The target is a PilZ domain-containing protein from a Pseudomonadota bacterium.

Target sequence: MSVENKRGSDRKDTLNLLDYVVIDEHGTKKERAMARTLNVSEKGILVETHIRFEKGQELLITIGLKNELFEVRGRVAHTEDCGLEAFCSGVEFFEVKPDELIILRKFLEAFNKQQQERQSSD

Starting minibinder sequence: NKEKDEEEIARISKEMEELLKDQDENQKLIFKPMQKDFKEEIKKADDDDDDGEEKIRKIKRKLLEDKKMIKRWLKRRKR

Structure prediction before any mutation:
Amino acid sequence: MSVENKRGSDRKDTLNLLDYVVIDEHGTKKERAMARTLNVSEKGILVETHIRFEKGQELLITIGLKNELFEVRGRVAHTEDCGLEAFCSGVEFFEVKPDELIILRKFLEAFNKQQQERQSSD
Amino acid sequence: NKEKDEEEIARISKEMEELLKDQDENQKLIFKPMQKDFKEEIKKADDDDDDGEEKIRKIKRKLLEDKKMIKRWLKRRKR
Repeated sequence: MSVENKRGSDRKDTLNLLDYVVIDEHGTKKERAMARTLNVSEKGILVETHIRFEKGQELLITIGLKNELFEVRGRVAHTEDCGLEAFCSGVEFFEVKPDELIILRKFLEAFNKQQQERQSSD
Repeated sequence: NKEKDEEEIARISKEMEELLKDQDENQKLIFKPMQKDFKEEIKKADDDDDDGEEKIRKIKRKLLEDKKMIKRWLKRRKR
């Protein structure tokens, strides 16, 4: 049941709602649904969904961050069963625009500061 | 029946809005494009003579799965 931490704890444990659209090989939008992140980093997300993805699938992802929506293209790197009726997929971002990356970095920085404050009060 | 399923979809959509009412505005904003897409799919299904009822039932099932996802997400966000 080793699902994480092959490289240490670089990802942030954030629970954000997201909306995804599966993009086929022709660029056509197919299935869409809501999902939630299990963690977020500059390079990708771990997402929980009710459907199984396949490695290499492209997704158009919109994540609700605290101050802004973050829209990004991603590609499924791996998928596994992670609970009853749940699938967990690592999705790597690609072709991230500079202004989108700024939004993501601000969120991750603010999240780190919030976690430091919670630890001091816990 | 197609009309009953459409009424159920509207009810479920309102329930999802209620589940999200106390969350950050950005979390609620994800739901609005999804609602728009479902409304457009319903309109297309209403115009489709062949598969309209099945398409509406599929939309209802998709919406129910999304509602489950919101509930799982809320359960984890306790504070």

All structures and effects on binding described here are computed, with none measured by experiment.

## Step 1: Position 69

Changing M to F at position 69 of the binder gives a design that comes out far behind the starting sequence in the prediction. M69, on helix 3, rests against target A35 and R36, whereas the F69 variant cannot be placed reliably on the target. A flexible methionine can mould itself to a strand surface, and a rigid ring probably cannot fit the same space. The starting design remains the parent sequence, on which the next substitution is made.

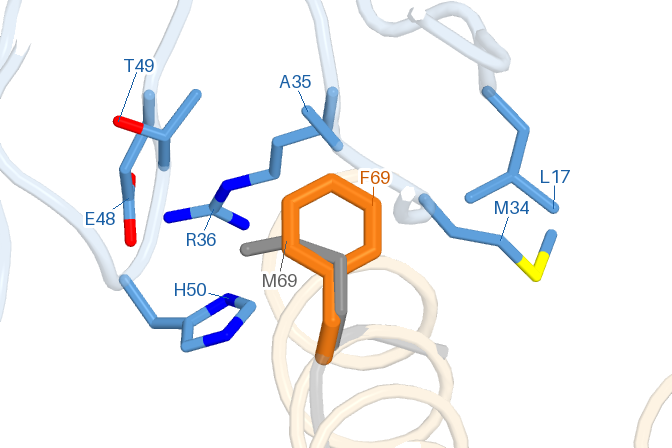
M to F at position 69, overlaid on the earlier pose, with the old side chain in gray, the new one in orange and target residues, including A35 and R36, in blue. The close-ups each come from a single predicted structure, whose polar contacts are dashed; the text goes by what most predictions agree on, which may be fewer bonds.

## Step 2: Position 79

With R to H at position 79, the variant comes out level with the parent sequence in the prediction. R79, the binder's last residue, lies near the similarly charged target R118, while H79 makes no lasting contact. Removing a possible repulsion brings no evident gain, perhaps because a chain end can simply move away. R79 stays.

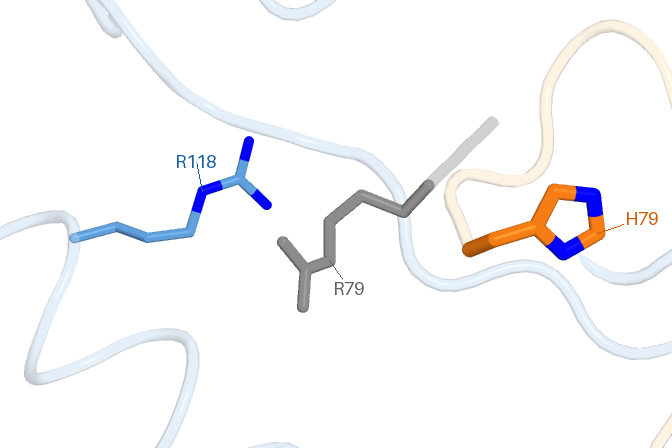
R to H at position 79, shown with target R118.

## Step 3: Position 33

The substitution of P to Y at position 33 comes out ahead in the prediction. The proline, in helix 2, only grazes target R32, but the tyrosine lies across target D19, T62 and L69. Nearby, binder L29 gains contact with target N67 and E68, and binder I30 with target T62, although binder Q27 loses its hydrogen bond to the backbone of target G64.

The ring plausibly helps by covering strand surface that proline cannot reach. Replacing proline also restores a backbone NH, which may steady the helix. This variant becomes the parent sequence.

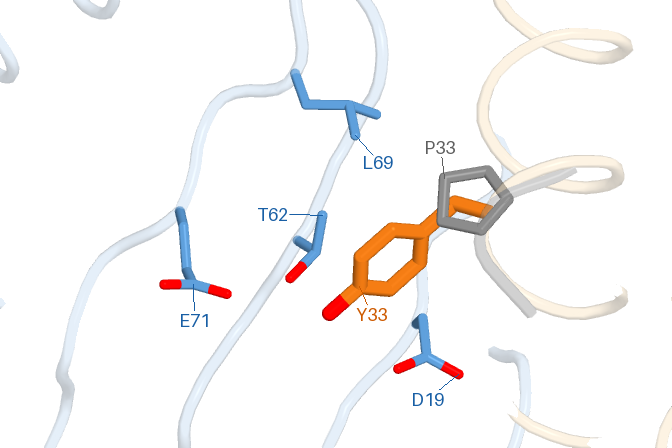
P to Y at position 33, with the old binder overlaid on the new pose beside target D19, T62 and L69.

## Step 4: Position 29

In the prediction, L to F at position 29 comes out far behind the parent sequence. L29, a helical turn from the new tyrosine, nestles against target N67, E68 and L69, where a loop joins a strand. With phenylalanine, no dependable arrangement of the complex emerges. Both side chains are hydrophobic, so size or shape is the likelier difficulty. The leucine is kept.

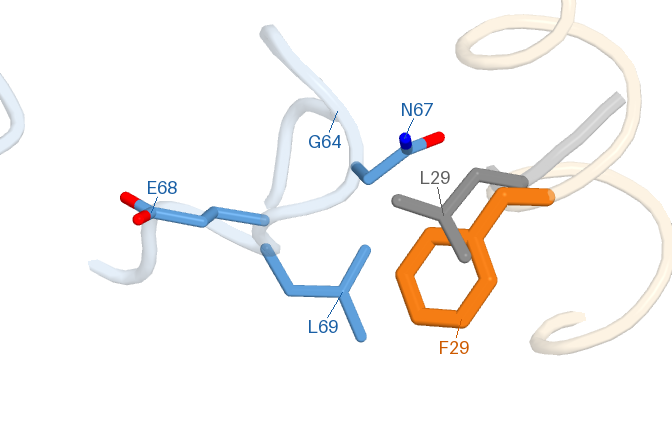
L to F at position 29, overlaid on the earlier pose near target N67, E68 and L69.

## Step 5: Position 34

A variant carrying M to E at position 34 comes out about even in the prediction. The binder's M34, on helix 2, touches the target's own M34. Glutamate preserves that contact but brings its negative charge near target D19. The binder also shifts: its Q23 reaches target T14 and hydrogen bonds to the backbone of target D13 and L15, while its I30 leaves target D19 and its M69 leaves target M34 and A35. These gains and losses may cancel, and the substitution is not carried forward.

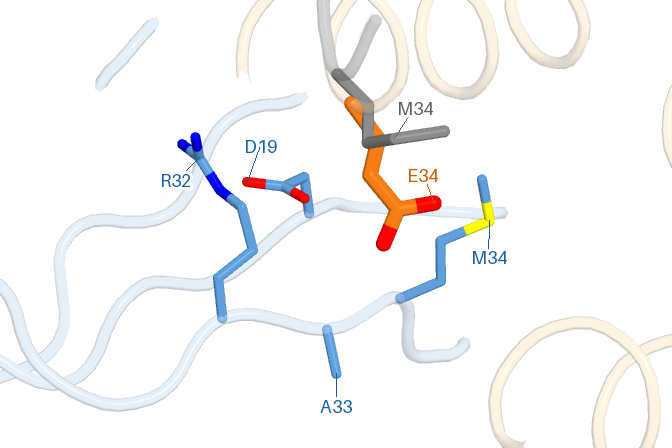
M to E at binder position 34, with target D19, R32 and M34.

## Step 6: Position 65

Substituting E to F at position 65 puts the design far behind in the prediction. E65, on helix 3, leans on target H50, and the variant has no well-defined placement from which to read new contacts. Although an aromatic ring can stack on histidine, the added bulk or the lost charge appears to be poorly tolerated here. The parent sequence stands.

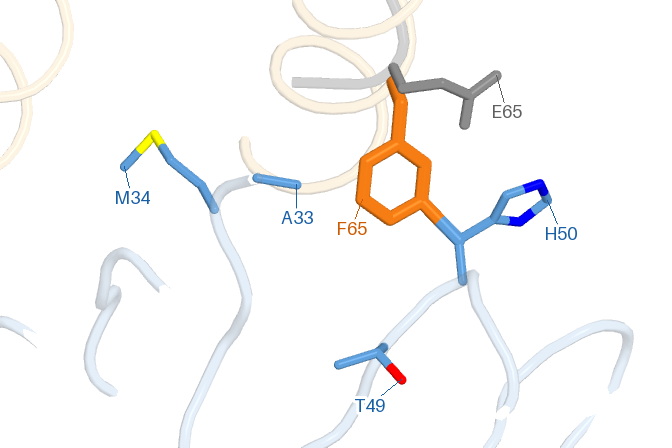
E to F at position 65, with target M34, T49 and H50.

## Step 7: Position 34

With M to R at position 34, the design comes out neither ahead nor behind in the prediction. Arginine maintains the contact with target M34, lies along target R32 and hydrogen bonds to its backbone. Binder Y33 and D37 also pick up contacts with target R32. However, the new arginine sets two positive charges side by side, and binder R79 now approaches target K12. Repulsion may offset the added contacts, and the parent sequence keeps its methionine.

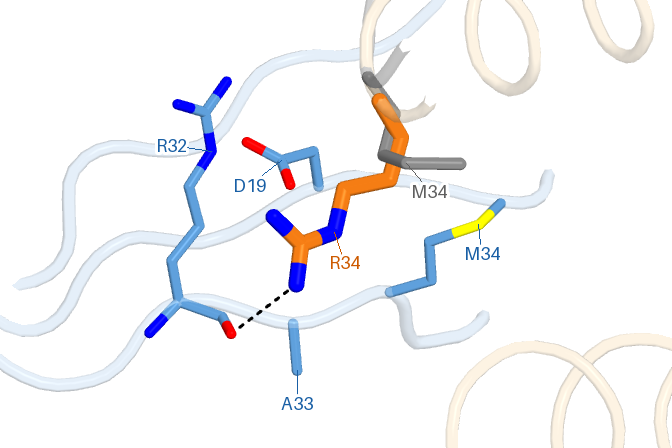
M to R at binder position 34, with target R32, A33 and M34.

## Step 8: Position 29

The change of L to K at position 29 comes out behind in the prediction. Where leucine spans target N67, E68 and L69, lysine holds only L69. Elsewhere, binder I30 gains target G64 and L69 and binder D37 gains target R32, while binder M69 loses target M34. A slender chain with a charged tip seems to cover this patch less well than a branched hydrocarbon does. The variant is set aside.

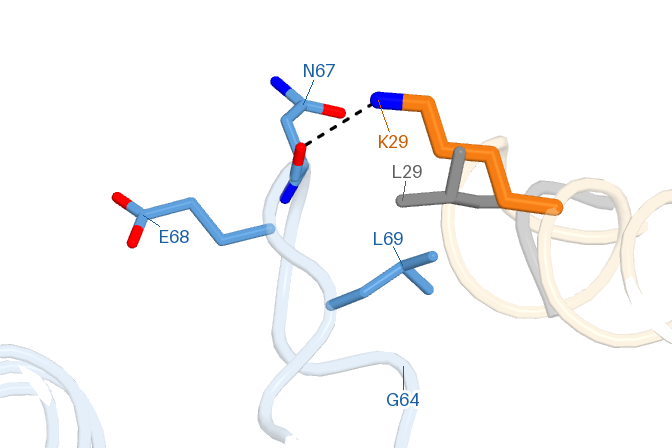
L to K at position 29, with target G64, N67, E68 and L69.

## Step 9: Positions 41 and 66

Made together, E to Q at position 41 and D to E at position 66 come out far behind in the prediction. E41, on helix 2, only brushes target R32. D66, on helix 3, forms a salt bridge with that arginine, touches target M34 and hydrogen bonds to its backbone. The variant finds no convincing position on the target. Lengthening such a closely engaged aspartate is a plausible cause, but the two substitutions cannot be separated, and neither is kept.

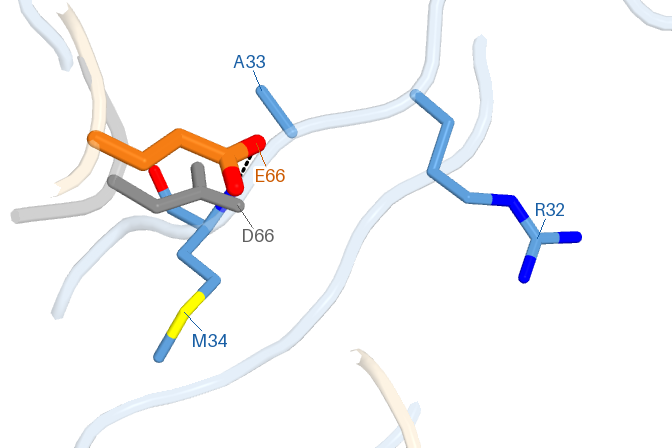
D to E at position 66, with target R32, A33 and M34.

## Step 10: Positions 29 and 72

Pairing L to Y at position 29 with R to K at position 72 leaves the design far behind in the prediction. In the parent sequence, L29 covers target N67 to L69, while R72, on helix 3, makes a salt bridge with target E48 and a backbone hydrogen bond to target R36. The variant's placement is too uncertain to show what replaces these contacts. The result resembles that of phenylalanine at position 29, which casts suspicion on the ring, though the shorter lysine may contribute. Both substitutions are dropped.

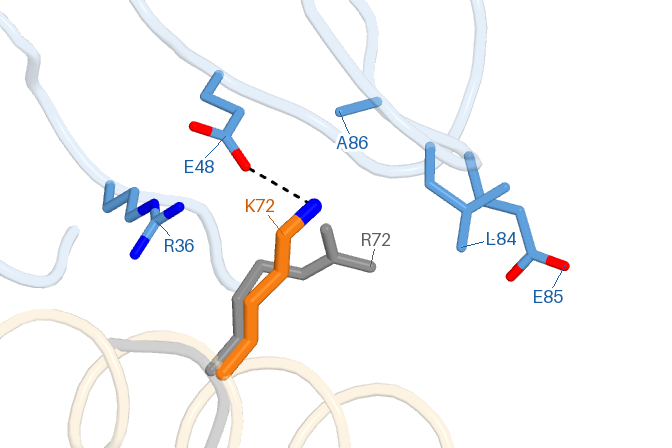
R to K at position 72, with target R36, E48 and L84.

## Step 11: Positions 34 and 79

The combination of M to F at position 34 and R to H at position 79 comes out behind in the prediction. Phenylalanine adds target A33 to the existing contact with target M34, and position 79 trades a glancing contact with target R11 for one with D13. Binder D37 gains target R32, but binder E65 parts from target H50 and binder R72 loses its salt bridge to target E48.

Since H79 alone makes little difference in step 2, on an earlier parent sequence, the ring is the likelier cause, perhaps by unsettling helix 3. The parent sequence is unchanged.

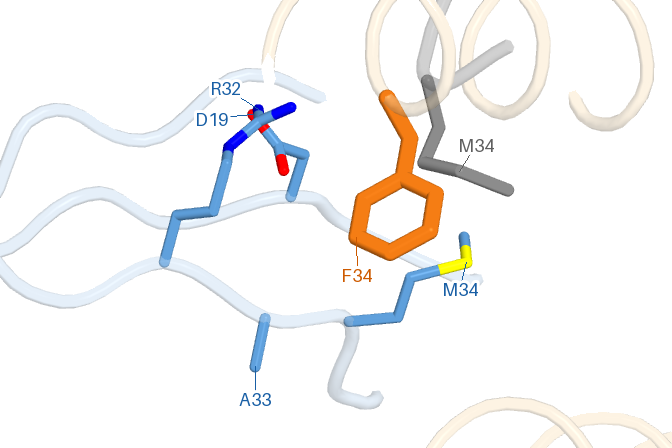
M to F at binder position 34, with target R32, A33 and M34.

## Step 12: Positions 72 and 76

When R to Y at position 72 accompanies R to Q at position 76, the design comes out level in the prediction. Both arginines form salt bridges with target E48, but R76 also presses against the positive target R36. In the variant, Y72 lies against target R36 and E48 and hydrogen bonds to the latter, while Q76 touches R36 without repelling it. The contact between binder E65 and target H50 disappears. Neutral polar groups apparently serve this patch of mixed charge about as well as arginines, and the pair is not adopted.

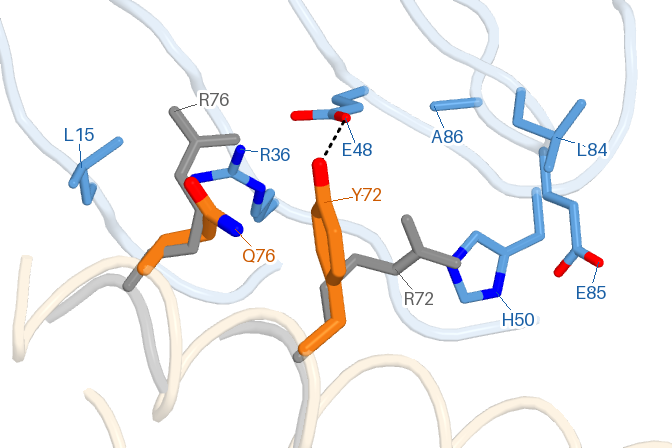
R to Y at position 72 and R to Q at position 76, with target R36, E48 and H50.

## Step 13: Positions 66 and 76

In the prediction, D to E at position 66 with R to K at position 76 comes out behind. Lysine reproduces the arginine's contacts with target R36 and E48. E66 keeps the hydrogen bond to the backbone of target M34 and touches target A33, but lacks the salt bridge to target R32. Binder D37 and K62 engage that arginine instead, and binder R72 loses its bridge to target E48.

The extra methylene at position 66 may misplace the carboxylate, which would also fit step 9, although this substitution is never tested alone. D66 and R76 remain.

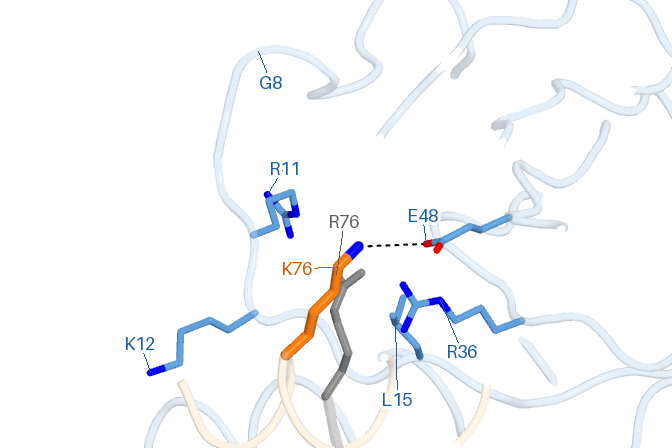
R to K at position 76, with target L15, R36 and E48.

## Step 14: Positions 29 and 69

A design with L to Y at position 29 and M to V at position 69 comes out far behind in the prediction. In the parent sequence, L29 meets target N67 to L69, and M69 stretches over target M34, A35, R36 and T49. No trustworthy complex is obtained for the variant. Either substitution could be responsible: tyrosine again puts a ring at position 29, and valine is both shorter than methionine and less suited to a helix. Neither is retained.

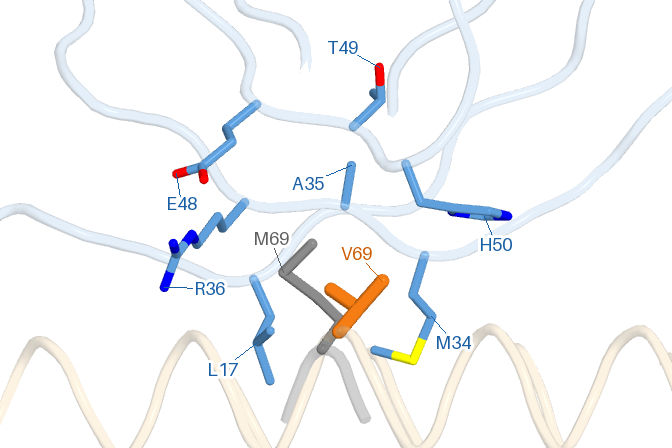
M to V at position 69, with target M34, A35, R36 and T49.

## Step 15: Positions 26 and 34

Combining N to D at position 26 with M to T at position 34 gives a design that comes out far ahead in the prediction. N26, on helix 2, sits against target G64 and L65 and hydrogen bonds to the backbone of target K66. Aspartate keeps all of this and also bonds to the backbone of target N67. Threonine, meanwhile, preserves the contact with target M34 and adds one with target D19.

A carboxylate accepts hydrogen bonds through both oxygens, which probably suits the backbone NH groups of this loop. The small, uncharged threonine may fit beside target D19 without the repulsion that glutamate brings. The share owed to each substitution is unknown, and both pass into the new parent sequence.

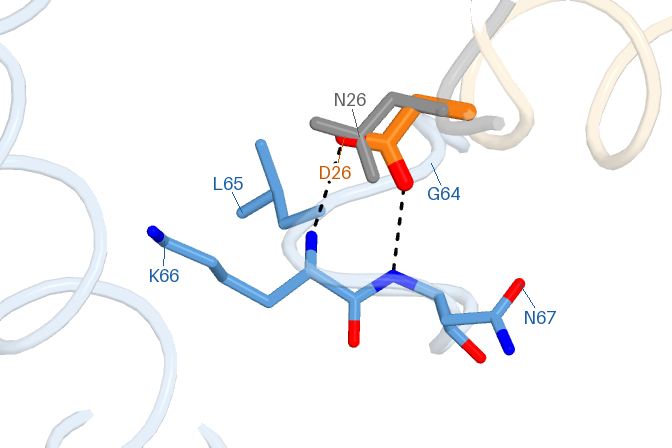
N to D at position 26, with target G64, L65, K66 and N67.

## Step 16: Positions 38 and 68

With F to T at position 38 and K to L at position 68, the variant comes out behind in the prediction. F38, on helix 2, scarcely reaches target R32, and threonine there has no persistent contact. Neither does lysine or leucine at position 68, on helix 3. Yet the binder moves: its L20 and Q23 meet target L17 and L15, respectively, while its T34 leaves target D19 and its M69 leaves target M34 and A35.

Contacts at the substituted positions do not explain the result, though altered packing between the binder's helices might. The parent sequence is retained.

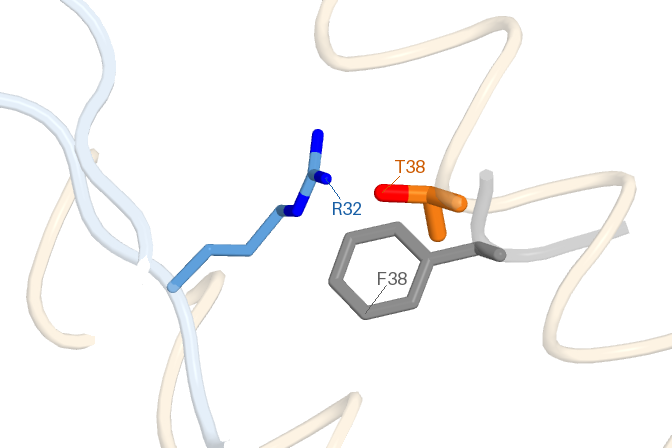
F to T at position 38, shown with target R32.

## Step 17: Positions 26 and 30

Together, D to Q at position 26 and I to A at position 30 come out far behind in the prediction. D26 holds the target backbone at K66 and N67, and I30 fills the space beside target L17, L18, D19 and T62. The variant does not settle into a reliable position. Glutamine is longer than aspartate and uncharged, while alanine removes most of a central hydrophobic side chain, so either could account for the loss. Both are discarded.

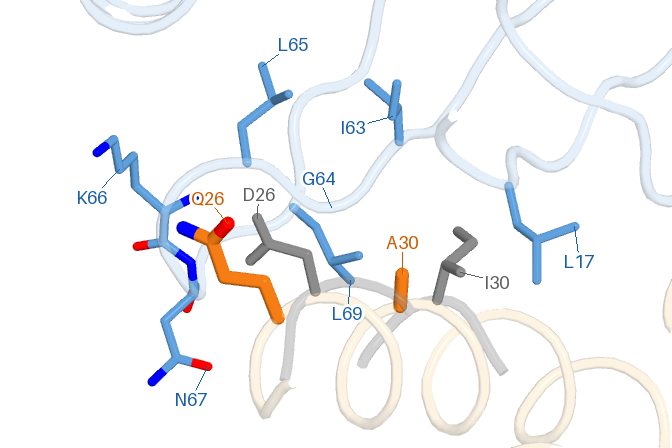
D to Q at position 26 and I to A at position 30, overlaid on the earlier pose near target L17, G64, K66 and N67.

## The resulting design

The best design overall is that of step 15, which carries P to Y at position 33, N to D at position 26 and M to T at position 34. It comes out far ahead of the starting sequence in the prediction, with a confidently modelled interface.

Final sequence: NKEKDEEEIARISKEMEELLKDQDEDQKLIFKYTQKDFKEEIKKADDDDDDGEEKIRKIKRKLLEDKKMIKRWLKRRKR

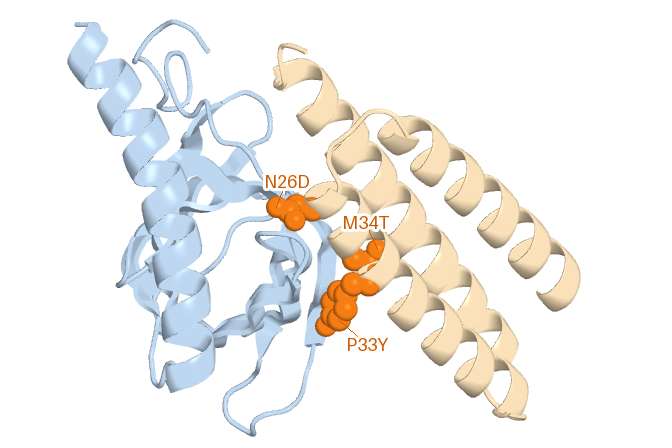
The final complex, with the target in pale blue, the binder in pale orange and the side chains that differ from the start as orange spheres.

## What the predictions favor

On binder helix 2, the predictions favor aspartate at position 26, facing the target backbone at K66 and N67, together with a small threonine at position 34. Between them, leucine at 29, isoleucine at 30 and tyrosine at 33 cover the target around L17, D19, T62 and L69. Position 34 also tolerates methionine, glutamate and arginine.

On helix 3, they favor keeping the short acid at position 66 for target R32 and the M34 backbone, glutamate at 65, and a flexible methionine at 69. Binder I70 rests on target M34 and binder W73 on target L15, L17 and R36, though neither is varied. Positions 72 and 76 accept either arginines or a tyrosine and glutamine pair, both of which keep a polar link to target E48.

The clearest things to avoid are phenylalanine at positions 29, 65 or 69 and lysine at 29. On the weaker evidence of paired substitutions, the predictions also discourage tyrosine at 29, a ring at 34, longer side chains at 26 or 66, and smaller ones at 30, 38 or 69.